# Side-chain replacements in a nanobody against SinR

The binder covers a largely β-stranded surface of the HTH-type transcriptional regulator SinR from Burkholderiales, where aromatic and aliphatic side chains lie beside charged ones. All structures and outcomes here are computed predictions, and none has been measured.

Target sequence: MRGALPLQLVEVQFLAGERVAYDTGARENEVWQQIWVIDGTIEVTLGNVAWRLDTGDCLAMRLDQPIGFHNPTPATARYLVGLVTLPFVAARRTP

Starting nanobody: DVQLQASGGGSVQAGGSLRLSCVASQNIEDFTEVGWYRQVPGSQRERVALINEDGILFAGSVEGRFTISRDNAKNSIYLQMNNLKPEDSAVYYCRAKNDDDYWGQGTQVTVSS

Predicted starting complex, target first:
Amino acid sequence: MRGALPLQLVEVQFLAGERVAYDTGARENEVWQQIWVIDGTIEVTLGNVAWRLDTGDCLAMRLDQPIGFHNPTPATARYLVGLVTLPFVAARRTP
Amino acid sequence: DVQLQASGGGSVQAGGSLRLSCVASQNIEDFTEVGWYRQVPGSQRERVALINEDGILFAGSVEGRFTISRDNAKNSIYLQMNNLKPEDSAVYYCRAKNDDDYWGQGTQVTVSS
């Protein structure tokens, strides 16, 4: 049902020591992200703010800045990412 | 001298709800991190929920059951606890952090089965 719904759900296996960064800053669209750590540890950076997530932790955030992921441990981490892109909604001047 | 006053604890049956409040003696917008921790005797304090301008973090054990919010006009932080379980019994502490680290005095939550 992917593509027909506003929610994208992805499971990620993140190798030990890996670091990735994404340019996900939205201009007019709002993207909301929720991360659930299934196993292991990840560090999530949004702009200059870092969050450490351990197994079981859940982080909800609005993606309006570049985001980084880092696995600072010697073990593979697994996590789920839910993404919702909100439709464009302009200020309305309806009769 | 920053003070945090926690309240709202009490005794409740499993499945019940409680709302914790924490009032800061100064503007909570001055802190980069505010939230709630809990402690069972003999254990270290554990993170329950944090909130800042960018997001909200919950421990997996409370996700979906607890809600955190703040009211900057009232210098207050709230923790709404629903569907409480005996495992949630603990002393709950609010925390506010900037360059320094401040803790409230704690409020006891007791959940009976």
């Amino acid at each position: 049902m992917r593509g027909a719904l506003p929610l994208q759900l992805v499971e990620v296996q993140f190798l030990a020591g890996e670091r990735v960064a994404y340019d996900t800053g939205a201009r007019e669209n709002e993207v909301w992200q929720q991360i659930w750590v299934i196993d292991g540890t990840i560090e999530v950076t949004l702009g200059n703010v870092a969050w450490r997530l351990d197994t079981g932790d859940c982080l909800a955030m609005r993606l309006d800045q570049p985001i980084g992921f880092h696995n600072p441990t010697p073990a593979t981490a697994r996590y789920l990412v839910g993404l919702v892109t909100l439709p464009f909604v302009a200020a309305r001047r309806t009769p | 001298d920053v003070q945090l006053q926690a309240s709202g604890g009490g005794s409740v049956q499993a499945g019940g709800s409680l709302r914790l409040s924490c009032v800061a003696s100064q503007n909570i917008e001055d802190f980069t991190e505010v939230g709630w921790y809990r402690q069972v005797p003999g254990s270290q304090r554990e993170r329950v929920a944090l909130i800042n301008e960018d997001g909200i973090l919950f421990a997996g054990s409370v996700e979906g059951r607890f809600t955190i919010s703040r009211d900057n006009a009232k210098n207050s932080i709230y923790l709404q606890m629903n569907n409480l379980k005996p495992e949630d019994s603990a002393v709950y502490y609010c925390r506010a952090k900037n360059d320094d680290d401040y803790w409230g005095q704690g409020t006891q939550v007791t959940v009976s089965s």

Residues are numbered sequentially along each chain, without an antibody numbering scheme. In the starting model, binder Ile56 and Phe58 of CDR2 and framework Gly60 form backbone hydrogen bonds with target Ala60, Cys58 and Gly56, respectively. Binder Arg47 makes a salt bridge with target Asp57 and a hydrogen bond to the backbone of target Arg52.

Each trial makes replacements in the binder and is compared with the parent, the best design up to that point.

## Trial 1: p.Gly55Ala

Binder Gly55, in CDR2, only grazes target Trp51, Ala60 and Met61. The predicted outcome of p.Gly55Ala for engagement of the target is a large improvement, and the variant becomes the parent. Ala55 rests against target Trp51. Its methyl group probably fills a small hydrophobic space, and may also restrain a backbone that glycine leaves flexible.

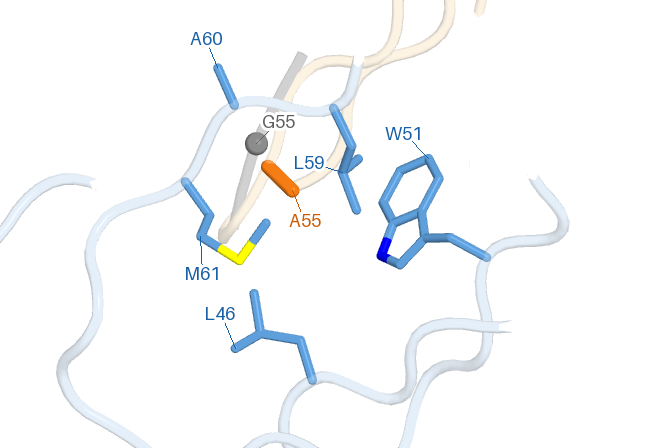
Close-up of p.Gly55Ala with target Leu46, Trp51, Leu59, Ala60 and Met61, with the old side chain gray, the new one orange and target residues blue. Here and below, any dashes link polar atoms that lie close in one sampled model; the text goes by what most predictions agree on, which may be fewer bonds.

## Trial 2: p.Asn52Met

Binder Asn52, also in CDR2, lies against target Trp51. Modelled in complex, the p.Asn52Met variant is seemingly a much weaker binder, so the parent stays. It cannot be placed reliably on the target, leaving no contacts to explain the loss. Hydrophobic character alone is evidently not enough here.

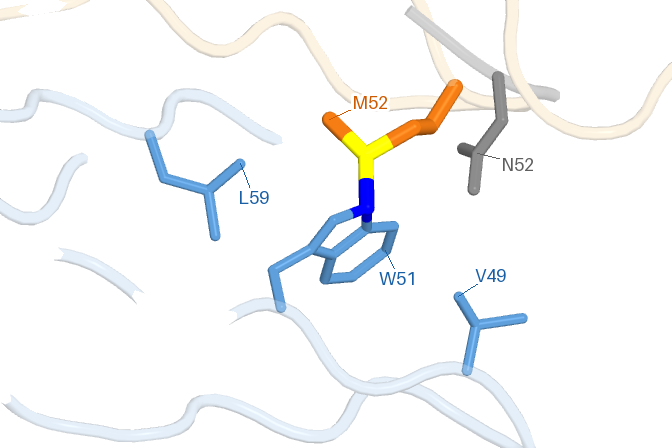
Close-up of p.Asn52Met with target Val49, Trp51 and Leu59.

## Trial 3: p.Leu50Tyr

Binder Leu50 is another CDR2 residue touching target Trp51. With p.Leu50Tyr, the nanobody is predicted to bind far more loosely than the parent, which is kept. No dependable arrangement of the complex emerges. A rigid aromatic ring may fit poorly in the space that leucine occupies.

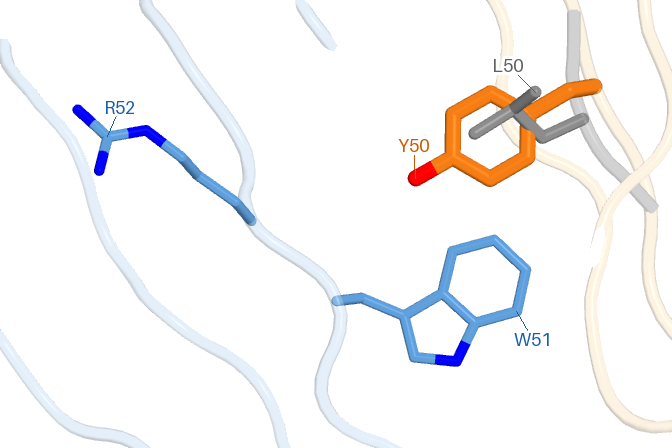
Close-up of p.Leu50Tyr with target Trp51 and Arg52.

## Trial 4: p.Leu50Phe

Phenylalanine now replaces the same leucine beside target Trp51. The variant's affinity is estimated to be lower than the parent's, and it is set aside. Phe50 still touches the tryptophan, and binder Glu53 gains a backbone hydrogen bond to target Arg62, so the contacts do not explain the decline. Both aromatic trials suggest that leucine's shape suits this position, with tyrosine's hydroxyl perhaps an added burden.

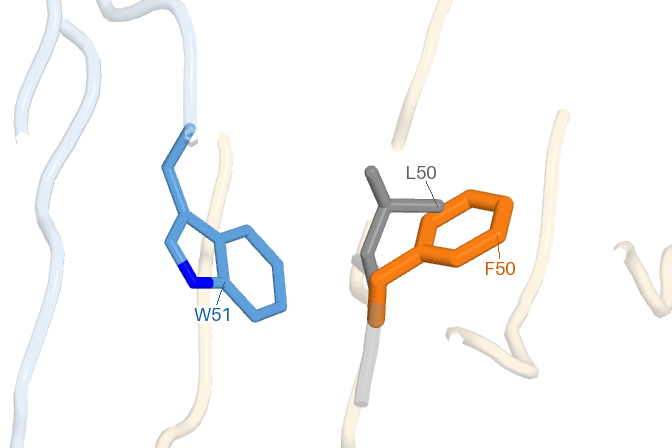
Close-up of p.Leu50Phe with target Trp51.

## Trial 5: p.Leu50Phe, p.Ala55Ser and p.Phe58Gly

Binder Leu50 and Ala55 both meet target Trp51, while Phe58 bonds through its backbone to target Cys58. Our model suggests that these replacements together greatly hinder recognition, and none is kept. The variant's position on the target is uncertain. Phe50 is already unfavorable alone; a polar serine and a flexible glycine could add to the cost, but their shares are unknown.

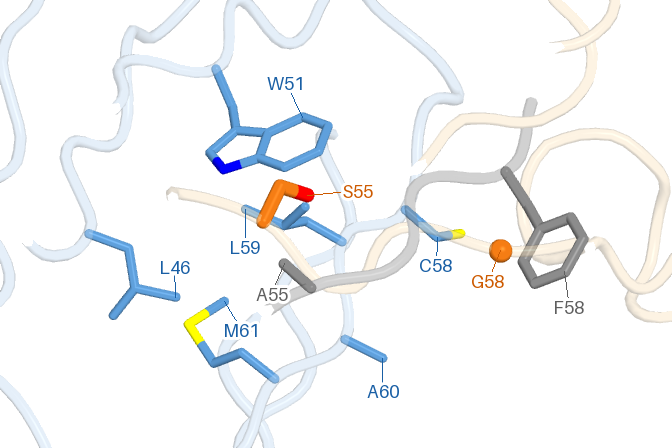
Close-up of p.Ala55Ser and p.Phe58Gly, laid onto the parent's pose, with target Leu46, Trp51, Cys58, Leu59, Ala60 and Met61.

## Trial 6: p.Leu50Phe, p.Asn52Tyr and p.Phe58Leu

This set alters binder Leu50 and Asn52, both against target Trp51, and Phe58, the backbone partner of target Cys58. It is predicted to compromise affinity severely, so the parent stands. The model finds no trustworthy placement. Two added rings might crowd the tryptophan, although only Phe50 has been tested alone.

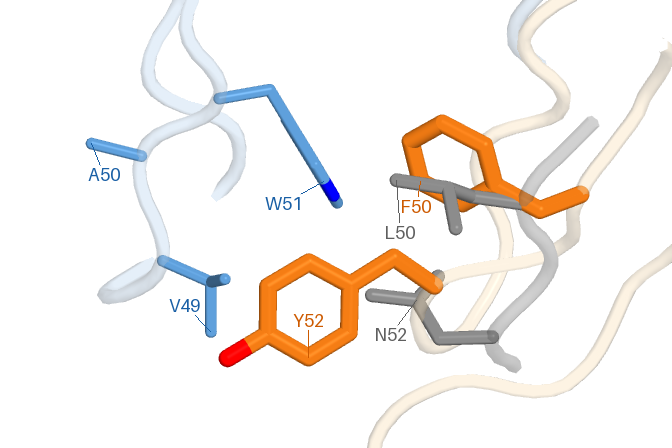
Close-up of p.Asn52Tyr and p.Leu50Phe with target Val49, Ala50 and Trp51.

## Trial 7: p.Glu29Asp and p.Phe58Ala

Binder Glu29, in CDR1, has no consistent contact with the target, and Phe58 holds target Cys58 through its backbone. The computed outcome for engagement is an improvement, and both replacements enter the parent. Asp29 makes no consistent contact either, while Ala58 keeps the hydrogen bond. That bond needs no aromatic ring, but the unchanged contacts reveal neither the reason for the gain nor which replacement supplies it.

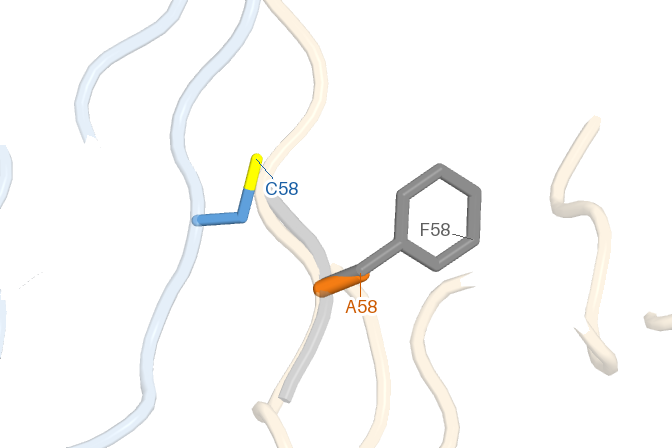
Close-up of p.Phe58Ala with target Cys58.

## Trial 8: p.Asn52Ser, p.Ile56Tyr and p.Ala59Arg

Binder Asn52 touches target Trp51, Ile56 pairs with the backbone of target Ala60, and Ala59 brushes target Gly56 and Asp57. In the modelled complex this variant appears a much weaker binder, and it is dropped.

Ser52 and Arg59 make the same contacts as their predecessors. Tyr56 keeps the backbone bond and also leans on target Ala60, while binder Asp54 gains a salt bridge with target Arg62. Nothing here accounts for the loss, a reminder that extra contacts need not make a better design.

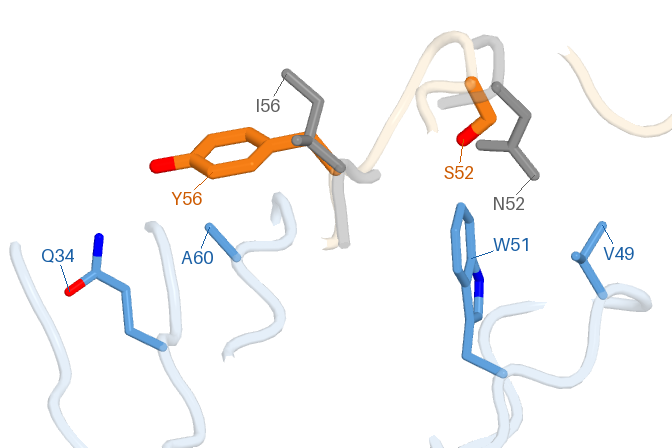
Close-up of p.Ile56Tyr and p.Asn52Ser with target Gln34, Val49, Trp51 and Ala60.

## Trial 9: p.Ile51Leu, p.Ala55Trp and p.Ala59Tyr

In the current parent, binder Ala55 nestles against target Trp51 and Met61. Binder Ile51 only skims target Trp51, as Ala59 does target Gly56 and Asp57. The resulting nanobody is expected to bind far more loosely, and the parent is retained. No credible complex is obtained. Tryptophan may overfill the space at position 55, though either other replacement could contribute.

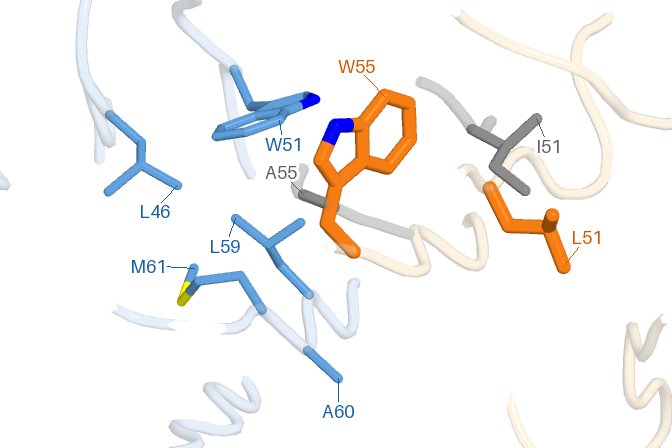
Close-up of p.Ala55Trp and p.Ile51Leu with target Leu46, Trp51, Leu59, Ala60 and Met61.

## Trial 10: p.Asp54Tyr, p.Ala55Gln and p.Ala58Pro

Binder Asp54 hydrogen-bonds to target Gln65 and sits near the like-charged target Asp64. Binder Ala55 touches target Trp51 and Met61, and Ala58 bonds to target Cys58. The variant's affinity is estimated to be far below the parent's, so it goes no further. Its placement is unresolved. Proline lacks an amide hydrogen and could disrupt the backbone pairing, while glutamine may be too long for position 55; neither idea is tested separately.

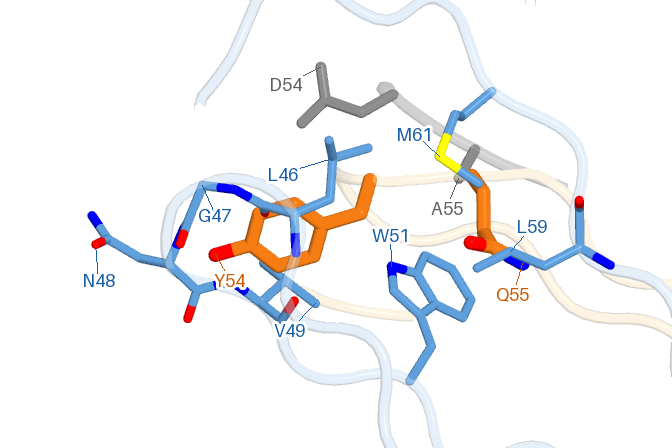
Close-up of p.Ala55Gln and p.Asp54Tyr, laid onto the parent's pose, with target Leu46, Gly47, Asn48, Val49, Trp51, Leu59 and Met61.

## Trial 11: p.Ala55Leu and p.Leu57Asn

Binder Ala55 meets target Trp51 and Met61, and binder Leu57 lies among target Trp51, Leu53 and Leu59. The model suggests that this pair strongly hinders recognition, and the parent is unchanged. The variant has no well-defined position on the target. Asparagine would put a polar amide among hydrophobic groups, and leucine may crowd position 55; either could be responsible.

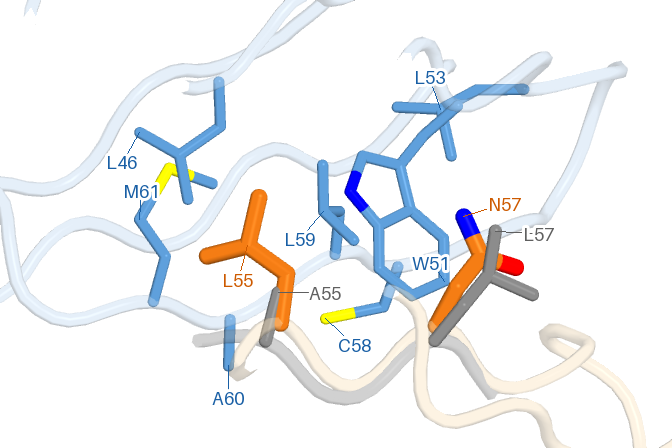
Close-up of p.Leu57Asn and p.Ala55Leu, laid onto the parent's pose, with target Leu46, Trp51, Leu53, Cys58, Leu59, Ala60 and Met61.

## Trial 12: p.Glu33Thr, p.Asp54Glu and p.Ala58Phe

Binder Glu33, in CDR1, makes no regular contact. Binder Asp54 bonds to target Gln65 near Asp64, and Ala58 pairs with target Cys58. These replacements are predicted to leave affinity about the same, and they are not carried forward.

Thr33 reaches target Trp51, and neighboring binder Thr32 settles against target Val49. Glu54 forms a backbone hydrogen bond and a salt bridge with target Arg62 but remains near Asp64, while Phe58 keeps its backbone bond. Gains and costs may cancel, since Phe58 undoes part of trial 7.

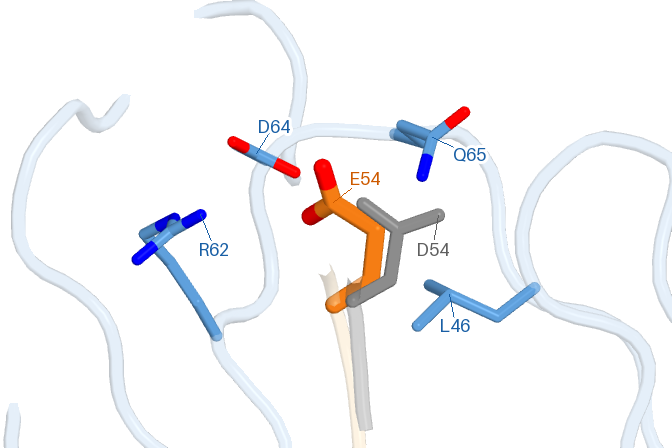
Close-up of p.Asp54Glu with target Leu46, Arg62, Asp64 and Gln65.

## Trial 13: p.Thr32Asp

In the parent, binder Thr32 makes only glancing contact with target Val49. The predicted outcome of p.Thr32Asp for engagement is essentially no change, so the parent stays. Asp32 touches the valine just as lightly, and its charge probably remains exposed to solvent.

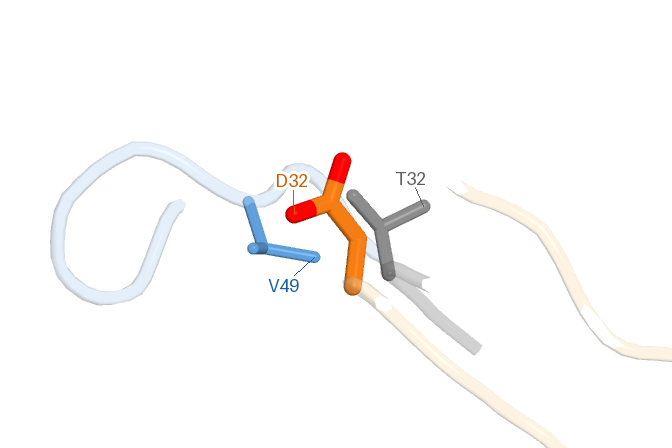
Close-up of p.Thr32Asp with target Val49.

## Trial 14: p.Thr32Asp, p.Glu33Thr and p.Asp54Arg

Binder Thr32 grazes target Val49, Glu33 has no regular partner, and Asp54 bonds to target Gln65 beside Asp64. Modelled with the target, the variant is seemingly a stronger binder, and it becomes the parent.

Asp32 now rests on target Val49, and Thr33 on target Trp51. Arg54 lies along target Asp64 and Gln65, forming a salt bridge with the aspartate and a backbone bond with target Arg62. Binder Leu57 loses touch with target Leu59. Closer CDR1 contact and the charge reversal are both plausible contributors, but this trial cannot separate them.

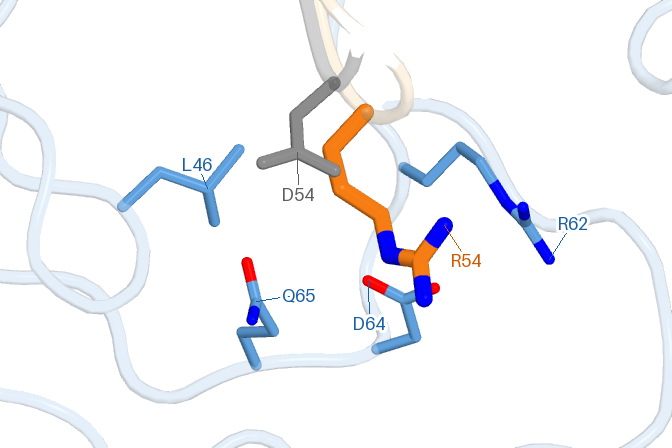
Close-up of p.Asp54Arg with target Leu46, Arg62, Asp64 and Gln65.

## Trial 15: p.Arg54Asp

This reversion removes binder Arg54, which contacts target Arg62, Asp64 and Gln65. The result is predicted to bind about as tightly as the parent, and Arg54 stays. Asp54 loses the salt bridge but keeps the backbone bond to target Arg62, hydrogen-bonds to Gln65 and touches Leu46. Binder Leu57 regains target Leu59. The salt bridge thus seems dispensable, which points toward the CDR1 pair as the likelier source of the previous gain.

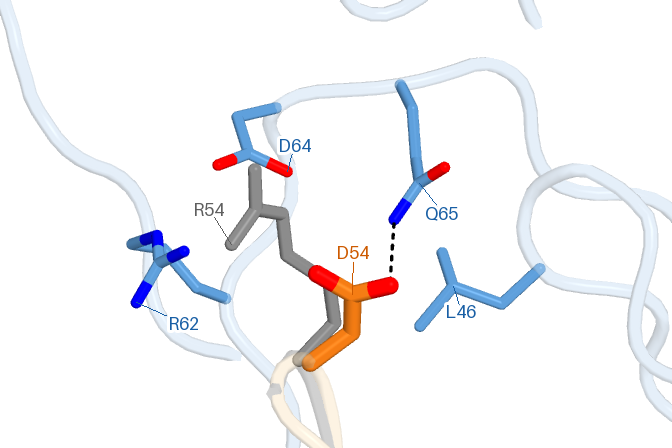
Close-up of p.Arg54Asp with target Leu46, Arg62, Asp64 and Gln65.

## Trial 16: p.Ile56Val

Binder Ile56 pairs through its backbone with target Ala60. The affinity of p.Ile56Val is estimated to be close to that of the parent, which is kept. Val56 preserves the bond, though binder Leu50 loses contact with target Trp51. Both side chains are β-branched and favor an extended backbone, which may explain the tolerance.

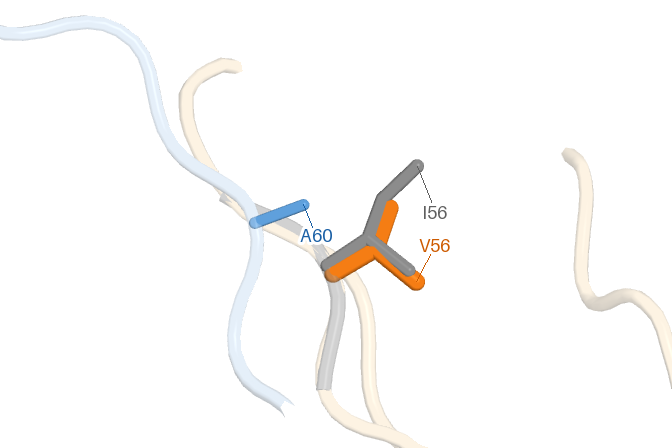
Close-up of p.Ile56Val with target Ala60.

## Trial 17: p.Arg54Asp and p.Asn98Lys

Binder Arg54 has its salt bridge with target Asp64, whereas Asn98, in CDR3, has no lasting contact. Our model suggests little effect on recognition, and neither replacement is adopted. Asp54 again bonds to target Arg62 and Gln65, Lys98 finds no partner, and binder Leu50 slips off target Trp51. The result supports the view that position 54 accepts either charge.

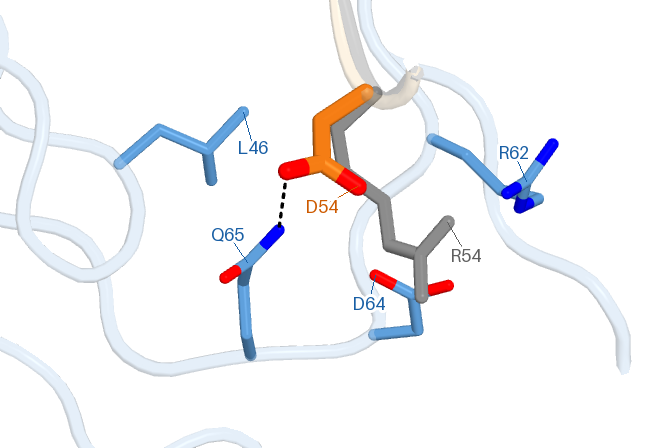
Close-up of p.Arg54Asp with target Leu46, Arg62, Asp64 and Gln65.

## Trial 18: p.Asn52Phe

Binder Asn52 still lies against target Trp51. The p.Asn52Phe replacement is predicted to leave affinity roughly unchanged, so the parent stands.

Phe52 spreads across target Leu46, Val49, Trp51 and Leu59. Binder Thr33 gains a hydrogen bond to target Trp51, and binder Glu53 reaches target Leu46 and Val49. However, binder Ala55 loses target Trp51 and Met61, and Arg54 loses its backbone bond to target Arg62. The ring seems to trade one set of contacts for another. Its tolerance argues against bulk alone as the problem with methionine, although that trial had a different parent.

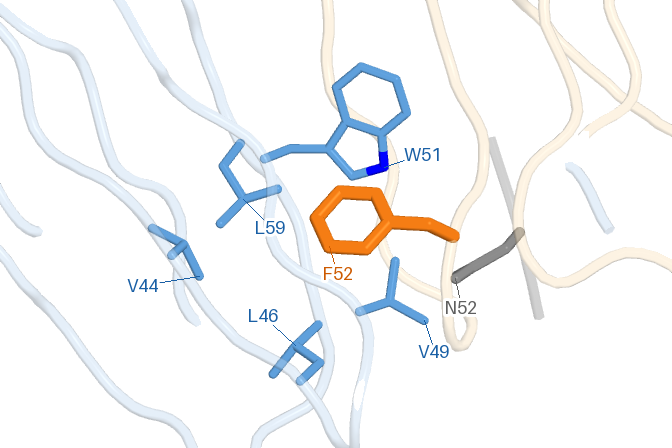
Close-up of p.Asn52Phe with target Val44, Leu46, Val49, Trp51 and Leu59.

## The resulting design

The best design is that of trial 14, carrying p.Glu29Asp, p.Thr32Asp, p.Glu33Thr, p.Asp54Arg, p.Gly55Ala and p.Phe58Ala. It is predicted to engage SinR far better than the starting nanobody, with moderate confidence in the modelled interface.

Final sequence: DVQLQASGGGSVQAGGSLRLSCVASQNIDDFDTVGWYRQVPGSQRERVALINERAILAAGSVEGRFTISRDNAKNSIYLQMNNLKPEDSAVYYCRAKNDDDYWGQGTQVTVSS

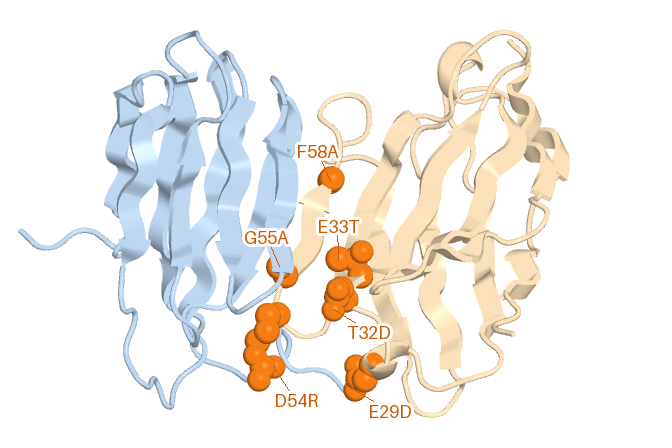
The whole final complex, with the target pale blue, the binder pale orange and side chains that differ from the start as orange spheres.

## What this target wants from a binder

The predictions favor close packing around target Trp51, supplied by binder Thr33, Leu50, Asn52, Ala55 and Leu57. Alanine at position 55 is the clearest single gain. Leucine is preferred to aromatic rings at 50 and is worth keeping at 57. Position 52 accepts asparagine or phenylalanine, while methionine fares badly.

They also favor preserving the backbone bonds from binder positions 56, 58 and 60 to target Ala60, Cys58 and Gly56. Isoleucine or valine serves at 56, and alanine suffices at 58. Binder Asp32 and Thr33 together appear to extend the interface at target Val49 and Trp51. Position 54 takes arginine or aspartate, and the salt bridge from binder Arg47 to target Asp57 is retained but untested.

Besides aromatics at 50 and methionine at 52, the predictions caution against larger or polar residues at 55, asparagine at 57, and glycine or proline at 58, though these appear only in combination with other replacements.